Nanobody variants against a DUF5753 domain-containing protein

The surface this nanobody covers is a helix face, with hydrophobic side chains set between charged ones, together with the strands and loops beside it. It belongs to a DUF5753 domain-containing protein from Streptosporangiaceae, and the sequence may represent just one domain. All structures and effects on binding described here come from computation, and none from experiment.

Target sequence: MNHIFIRVAKLPSTPATELIQLEKLQFRLLRAEHVVASLRPELECLLVYGPEPCLPVHVFVGYGGAYFSWQNAEKRHPVDDIEGAAQTLAAYVNRDRRP

Starting nanobody: EVQLVESGGGVVQPGGSLRLSCAASGFTVSGKNLYWYRQAAGIERELIASIFMTGLTLYVDSVKGRFTISRDNSENTMYLQMNSLRAEDTGLYYCARFEFDDSSPFQGYGSVIAYWGQGTLVTVSS

The two are predicted to dock like this:
């Protein structure tokens, strides 16, 4: 069973800057969308949980720090639009994703 | 056993200040995401402030500039400094921590465990 493997084209990163962007997304998800997420700094990603017991979505900061990225880099959203990113991810995790 | 205990609530006039404390036991506050929520009468709890593992602090617009979240790792305590209090700040204030499995790609399913304190009441009235 394939879980989403995200290959992100990533420049030499500033991990602190990327983690901060993910923390901002986490806050917005919790506050506005009532979606829980868990930051994994060792994996440089945010795990975003849906309402059902399934594997979380792995969200990264990619494209030189310009985008949040998930679903094997098939989805992306600009980091400067935290509100839109949170809305998009909330819709994504609430859709039917069962195998 | 994880516990969170809020204190510091009270009655204050508009424009006044209060400092809330959230004493933690059963875990260390250092490097954790911790949250302040409040609940006004007839409304569900709402997130108002967070302090993140990186030290970043974020606030909702209605408290930004008036409230400051911080932590003291040596006392294992988180704080909320509330200045310029308004009547709409009246409510029960809770601190919270969320617990997630963190080591395995297969441990992100299931219920999210939330730990709450019992709340401390803040009343802003003239």
């Amino acid at each position: 069973m394939n879980h989403i493997f995200i290959r992100v084209a990533k420049l030499p990163s500033t991990p602190a800057t990327e983690l901060i962007q993910l923390e901002k997304l986490q806050f917005r998800l919790l506050r506005a969308e009532h979606v829980v997420a868990s930051l994994r700094p060792e994996l440089e990603c945010l795990l975003v949980y849906g309402p059902e017991p399934c594997l979380p979505v792995h969200v990264f900061v990619g494209y030189g720090g310009a985008y949040f990225s998930w679903q094997n880099a098939e989805k992306r959203h600009p980091v400067d639009d935290i509100e839109g990113a949170a809305q998009t991810l909330a819709a994504y995790v609430n859709r039917d994703r069962r195998p | 056993e994880v516990q969170l205990v809020e204190s510091g609530g009270g009655v204050v006039q508009p424009g006044g200040s209060l400092r809330l404390s959230c004493a933690a036991s059963g875990f260390t506050v250092s490097g954790k995401n911790l949250y302040w929520y409040r609940q006004a009468a007839g409304i569900e709890r709402e997130l108002i402030a967070s302090i993140f593992m990186t030290g970043l602090t974020l606030y909702v617009d209605s408290v930004k500039g008036r409230f400051t979240i911080s932590r003291d790792n040596s006392e294992n305590t988180m704080y909320l400094q509330m200045n310029s209090l308004r009547a709409e700040d009246t409510g029960l204030y809770y601190c919270a921590r969320f617990e997630f499995d963190d080591s395995s790609p297969f441990q992100g399913y299931g219920s999210v465990i939330a730990y709450w304190g019992q709340g401390t009441l803040v009343t802003v009235s003239s």

Numbering is sequential along each chain, with no antibody scheme applied. Residues are the binder's unless assigned to the target.

The N33P+T54Q mutant, built from the starting design, is predicted to bind about equally well. In CDR1, N33 hydrogen-bonds to target Q26, which proline only grazes. In CDR2, T54 hydrogen-bonds to target E23, while glutamine merely brushes that area. New CDR3 contacts, including a backbone hydrogen bond from G110 to target C54, may offset the losses. Neither swap is kept.

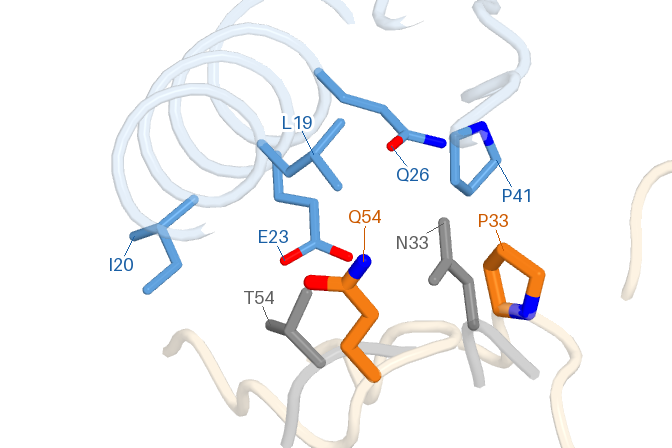
N33P+T54Q near target E23, Q26 and P41, with old side chains gray, new ones orange and target residues blue. Each close-up shows one of several predicted models, with close polar atoms joined by dashes; a bond that most other predictions lack is treated as absent in the text.

L56N+Y109R pushes predicted binding upward. L56 in CDR2 hardly reaches the target helix, whereas asparagine rests against target E23 and hydrogen-bonds to it. In CDR3, arginine loosens the contact Y109 has with target P53 and C54. An amide suits a carboxylate neighbor better than leucine does, so N56 is a plausible source of the gain, although the swaps are not tested apart. Both carry forward.

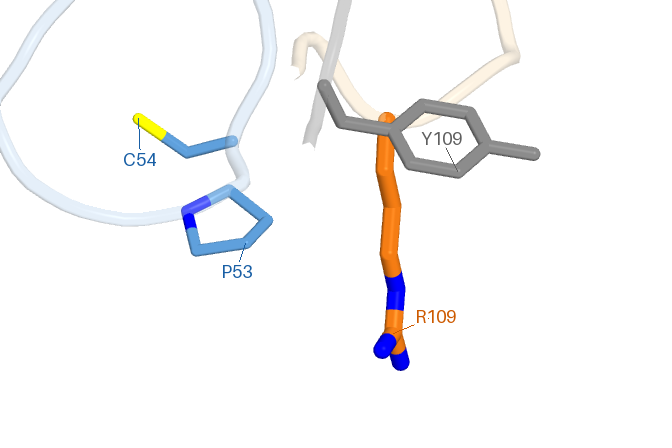
Y109R beside target P53 and C54.

With F52Y+Y59F, modelled binding deteriorates sharply relative to the best design so far. F52 in CDR2 lies against target E23 and Q26, and Y59 skims target F27. The mutant has no reliable placement, so contacts cannot explain the drop, though the added hydroxyl at 52 may fit poorly against the helix.

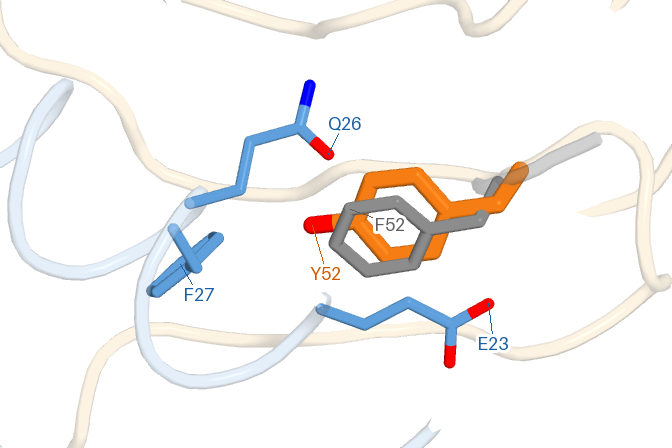
F52Y laid onto the earlier design's pose, with target E23, Q26 and F27.

Y35L+R109Q renders the nanobody a stronger predicted binder. At 35 in CDR1, leucine gives up tyrosine's hydrogen bond to target Q26 but stays against target L30, a natural aliphatic partner. Residue 109 loses its charge and shifts its light contact from target P53 and C54 to target Y49, G50 and P51. The contacts do not clearly explain the gain. Both swaps join the best design so far.

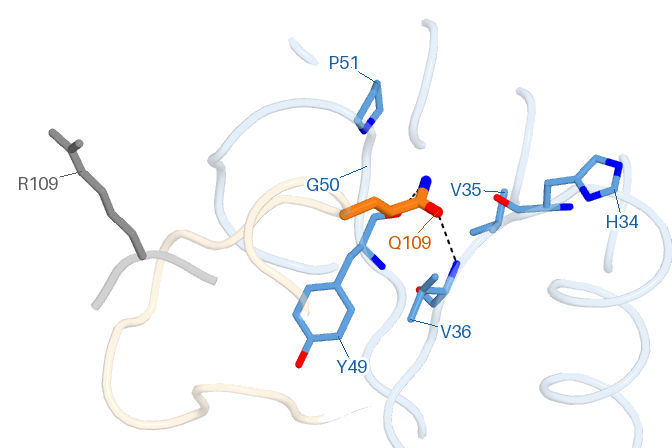
R109Q near target Y49, G50 and P51, with the old binder laid onto the new pose.

Built on that design, N33D+F98Y is expected to be neither stronger nor weaker. Aspartate turns a faint contact with target Q26 into a hydrogen bond, and tyrosine at 98 in CDR3 keeps target L30 while adding target V36. These additions bring no net benefit, and the swaps are dropped.

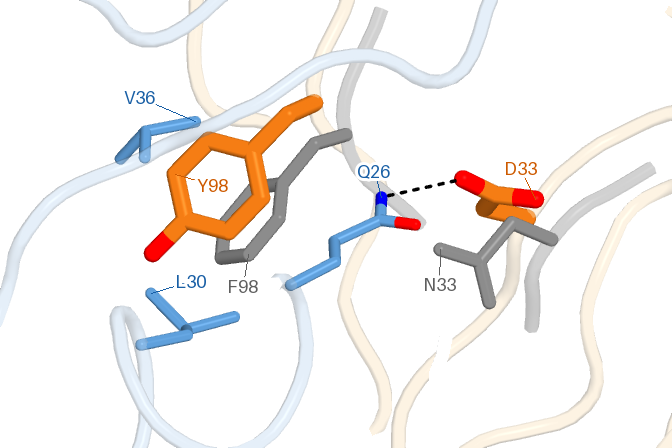
N33D+F98Y with target Q26, L30 and V36.

F98Y+Q109R leaves computed binding essentially where it is. Either ring at 98 sits against target L30, and arginine lies closer to target G50 and P51 than glutamine does. That arginine returns without evident cost hints that Y35L matters more in the earlier gain, though F98Y clouds the comparison.

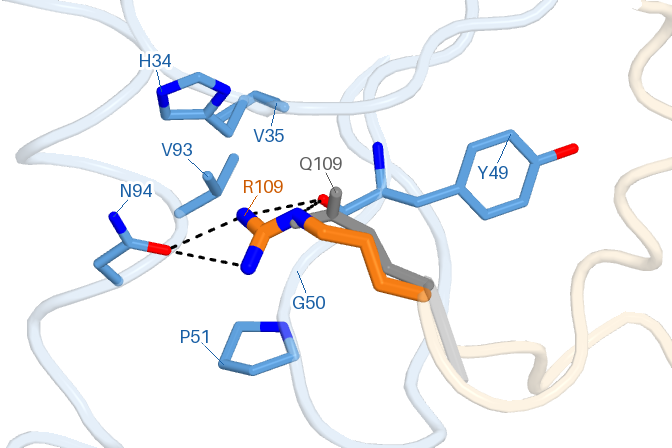
Q109R beside target Y49, G50 and P51.

For F52S+F106M, predicted binding falls steeply. Serine removes the ring that covers target E23 and Q26, and no dependable complex emerges. F106 in CDR3 has no consistent target partner, making the loss at 52 the likelier cause.

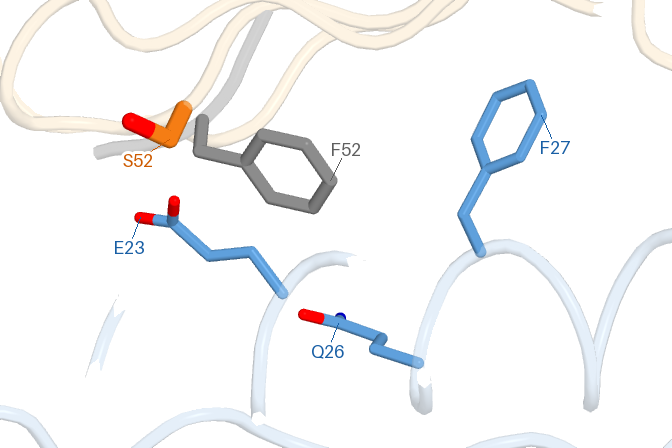
F52S laid onto the earlier design's pose, with target E23, Q26 and F27.

L58A+F100W makes the modelled binder neither more nor less potent. Alanine at 58 in CDR2 keeps target F27 but loses target K24. F100 in CDR3 spans target V36, A37, S38 and Y49, whereas tryptophan meets target Y49, C54 and P56. The binder shifts and picks up contacts elsewhere, which may compensate. Neither swap is retained.

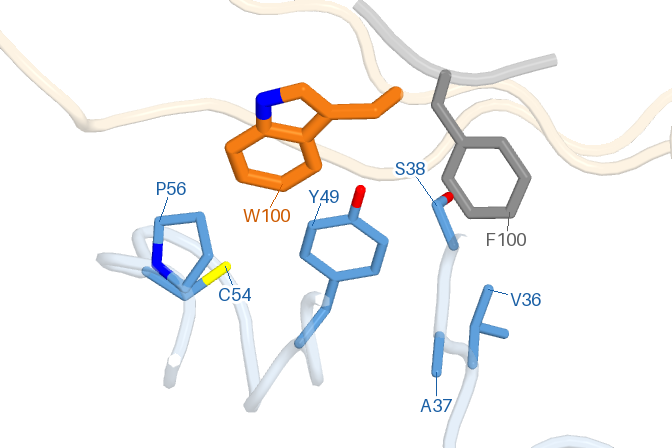
F100W among target V36, S38, Y49, C54 and P56.

The F52N+F100S mutant is a far weaker binder in the prediction. Small polar side chains replace both the ring on the target helix and the ring on the neighboring strands, and the binding position becomes uncertain. Lost hydrophobic packing is a reasonable explanation, but it cannot be assigned to either swap alone.

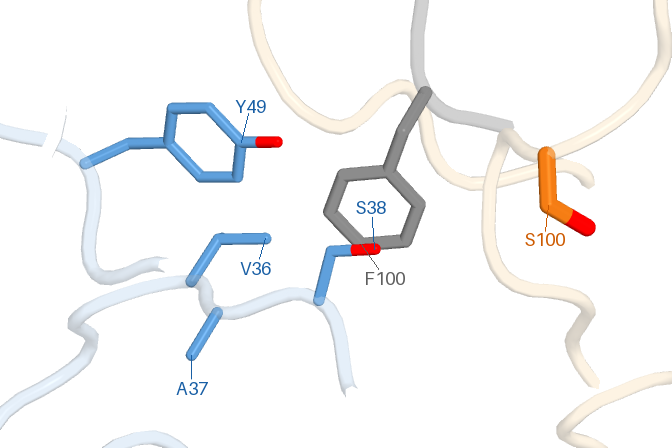
F100S laid onto the earlier design's pose, with target V36, A37, S38 and Y49.

F52I+Q107P drives expected binding far downward. Isoleucine is hydrophobic but lacks the flat face that F52 presents to target E23 and Q26. Q107 makes no lasting target contact, yet proline could reshape CDR3. Without a trustworthy pose, both explanations stay open.

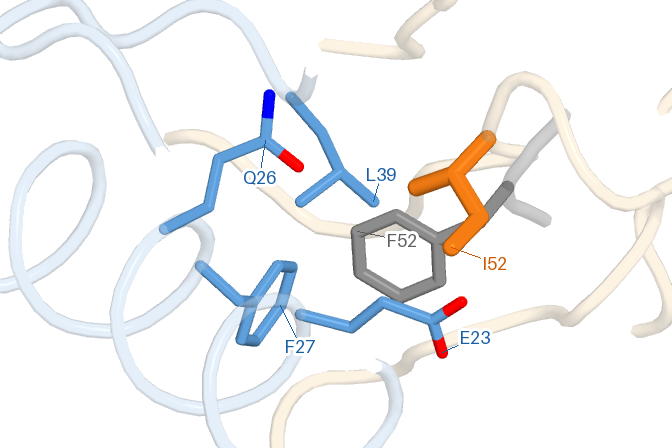
F52I with target E23, Q26, F27 and L39.

With L58W+F100Y, computed binding deteriorates severely. L58 normally fits against target K24 and F27, and F100 against the strand patch around target S38. Both replacements are larger and add a polar group, so crowding is plausible, but the model offers no settled arrangement to confirm it.

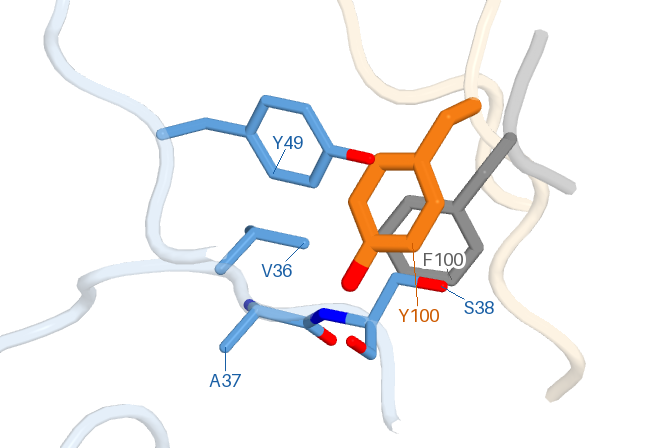
F100Y laid onto the earlier design's pose, with target V36, A37, S38 and Y49.

T54Y+Y59F leaves predicted potency about the same. Tyrosine trades the hydrogen bond between T54 and target E23 for packing against target L19 and P41, while residue 59 still only skims target F27. The pair is not kept, but tolerance of Y59F here points to F52Y as the cause of the drop when those two are combined.

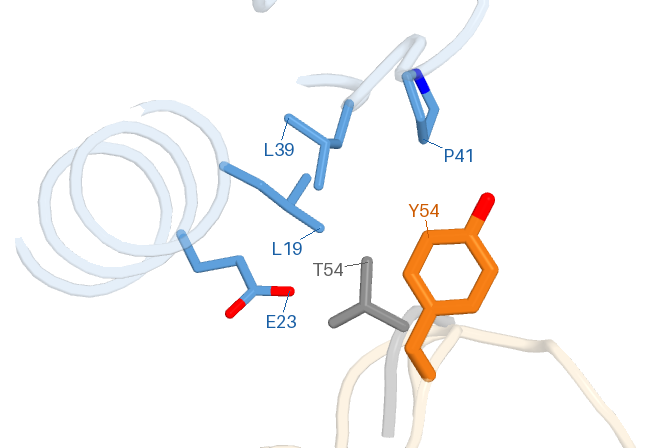
T54Y near target L19, E23, L39 and P41.

The F98Y+G108S mutant is modelled as roughly equal to the best design so far. Y98 again touches target V36 as well as L30. Residue 108 in CDR3 stays peripheral, exchanging a glancing contact with target P53 for one with target L55.

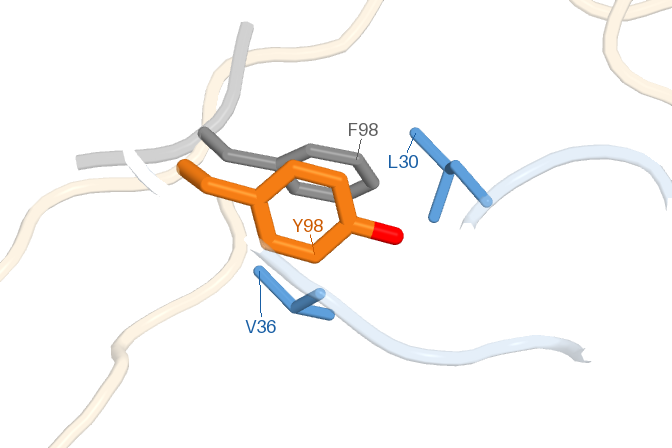
F98Y beside target L30 and V36.

N33D+Q109R moves predicted binding in neither direction. D33 again hydrogen-bonds to target Q26, and arginine settles against target P53 where glutamine only brushes the adjoining residues. Closer contact at these positions seems to add little, and neither swap carries forward.

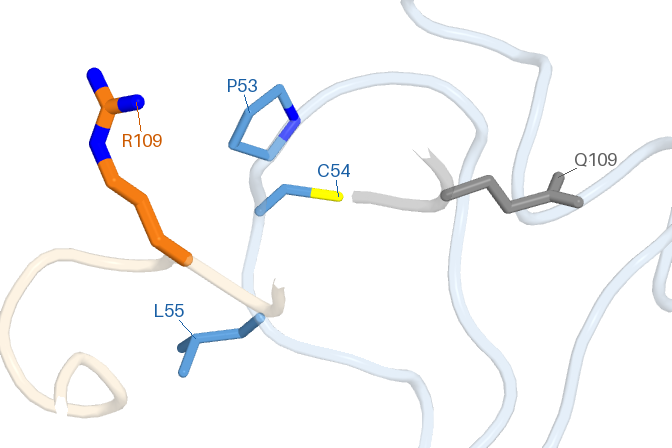
Q109R near target P53, C54 and L55, with the old binder laid onto the new pose.

For F52Y+Q107L, expected binding worsens greatly. The mutant cannot be placed with confidence. Since Q107 has no regular target partner and F52Y also accompanies an earlier collapse, suspicion falls on the added hydroxyl near target E23 and Q26.

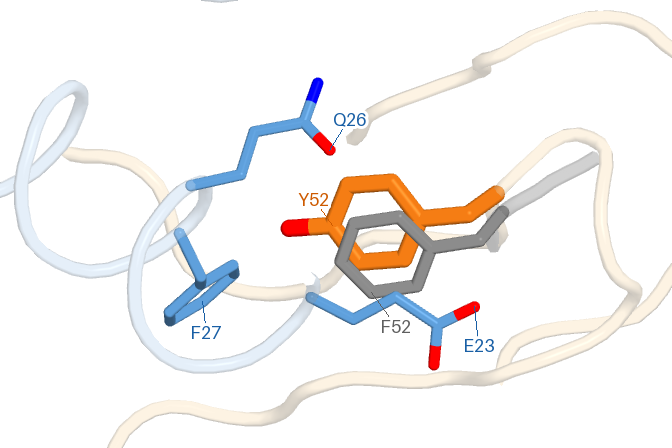
F52Y overlaid on the earlier design's pose, beside target E23, Q26 and F27.

N56K+Q107L renders the binder much less potent in the model. N56 hydrogen-bonds to target E23. Lysine could in principle pair with that glutamate, but it is longer and may bring positive charge near target K24. No convincing pose is available to check this, and Q107L may share the responsibility.

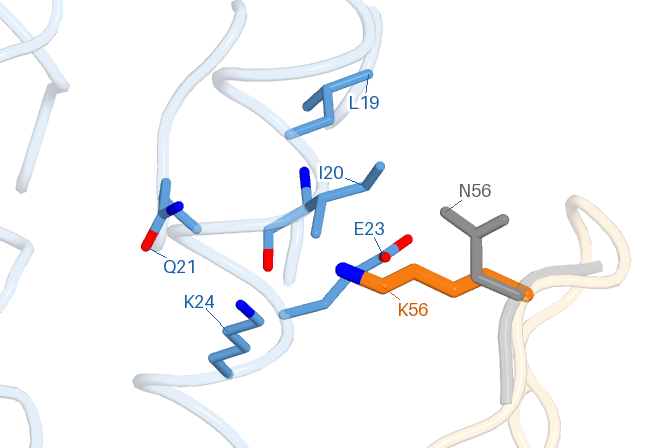
N56K laid onto the earlier design's pose, with target I20, E23 and K24.

The best design overall is the one produced by Y35L+R109Q, which differs from the start by Y35L+L56N+Y109Q. It is predicted to bind far better than the start, with moderate confidence in the modelled interface.

Final nanobody: EVQLVESGGGVVQPGGSLRLSCAASGFTVSGKNLLWYRQAAGIERELIASIFMTGNTLYVDSVKGRFTISRDNSENTMYLQMNSLRAEDTGLYYCARFEFDDSSPFQGQGSVIAYWGQGTLVTVSS

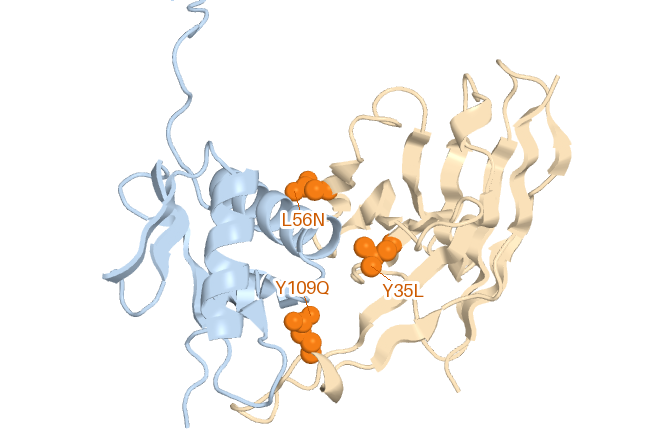
The whole final complex, target pale blue and binder pale orange, with the side chains changed by Y35L+L56N+Y109Q as orange spheres.

The predictions favor a binder that covers the hydrophobic middle of the target helix and supplies polar partners on either side. L35 and F98 meet target L30, while L47, S50, L58 and V60 gather around target F27. The short, neutral side chains of T54 and N56 hydrogen-bond to target E23, and framework E46 forms a salt bridge with target R31. Beyond the helix, F100 covers the strand patch, V112 meets target V36, and D102 pairs with target R40. Several of these, including E46, L47 and D102, are never varied, so their roles rest on the modelled structure alone.

The clearest preference is for phenylalanine at 52: every mutant with tyrosine, serine, asparagine or isoleucine there is predicted to bind far worse, although each carries a second swap. The predictions also favor a large hydrophobic ring at 100, and argue against L58W+F100Y and N56K+Q107L. Swaps at 107 occur only in mutants with steep predicted losses, so glutamine is the cautious choice there. Positions 33, 54, 59, 98, 108 and 109 accommodate the alternatives tried, but extra contacts at these sites do not reliably improve predicted binding.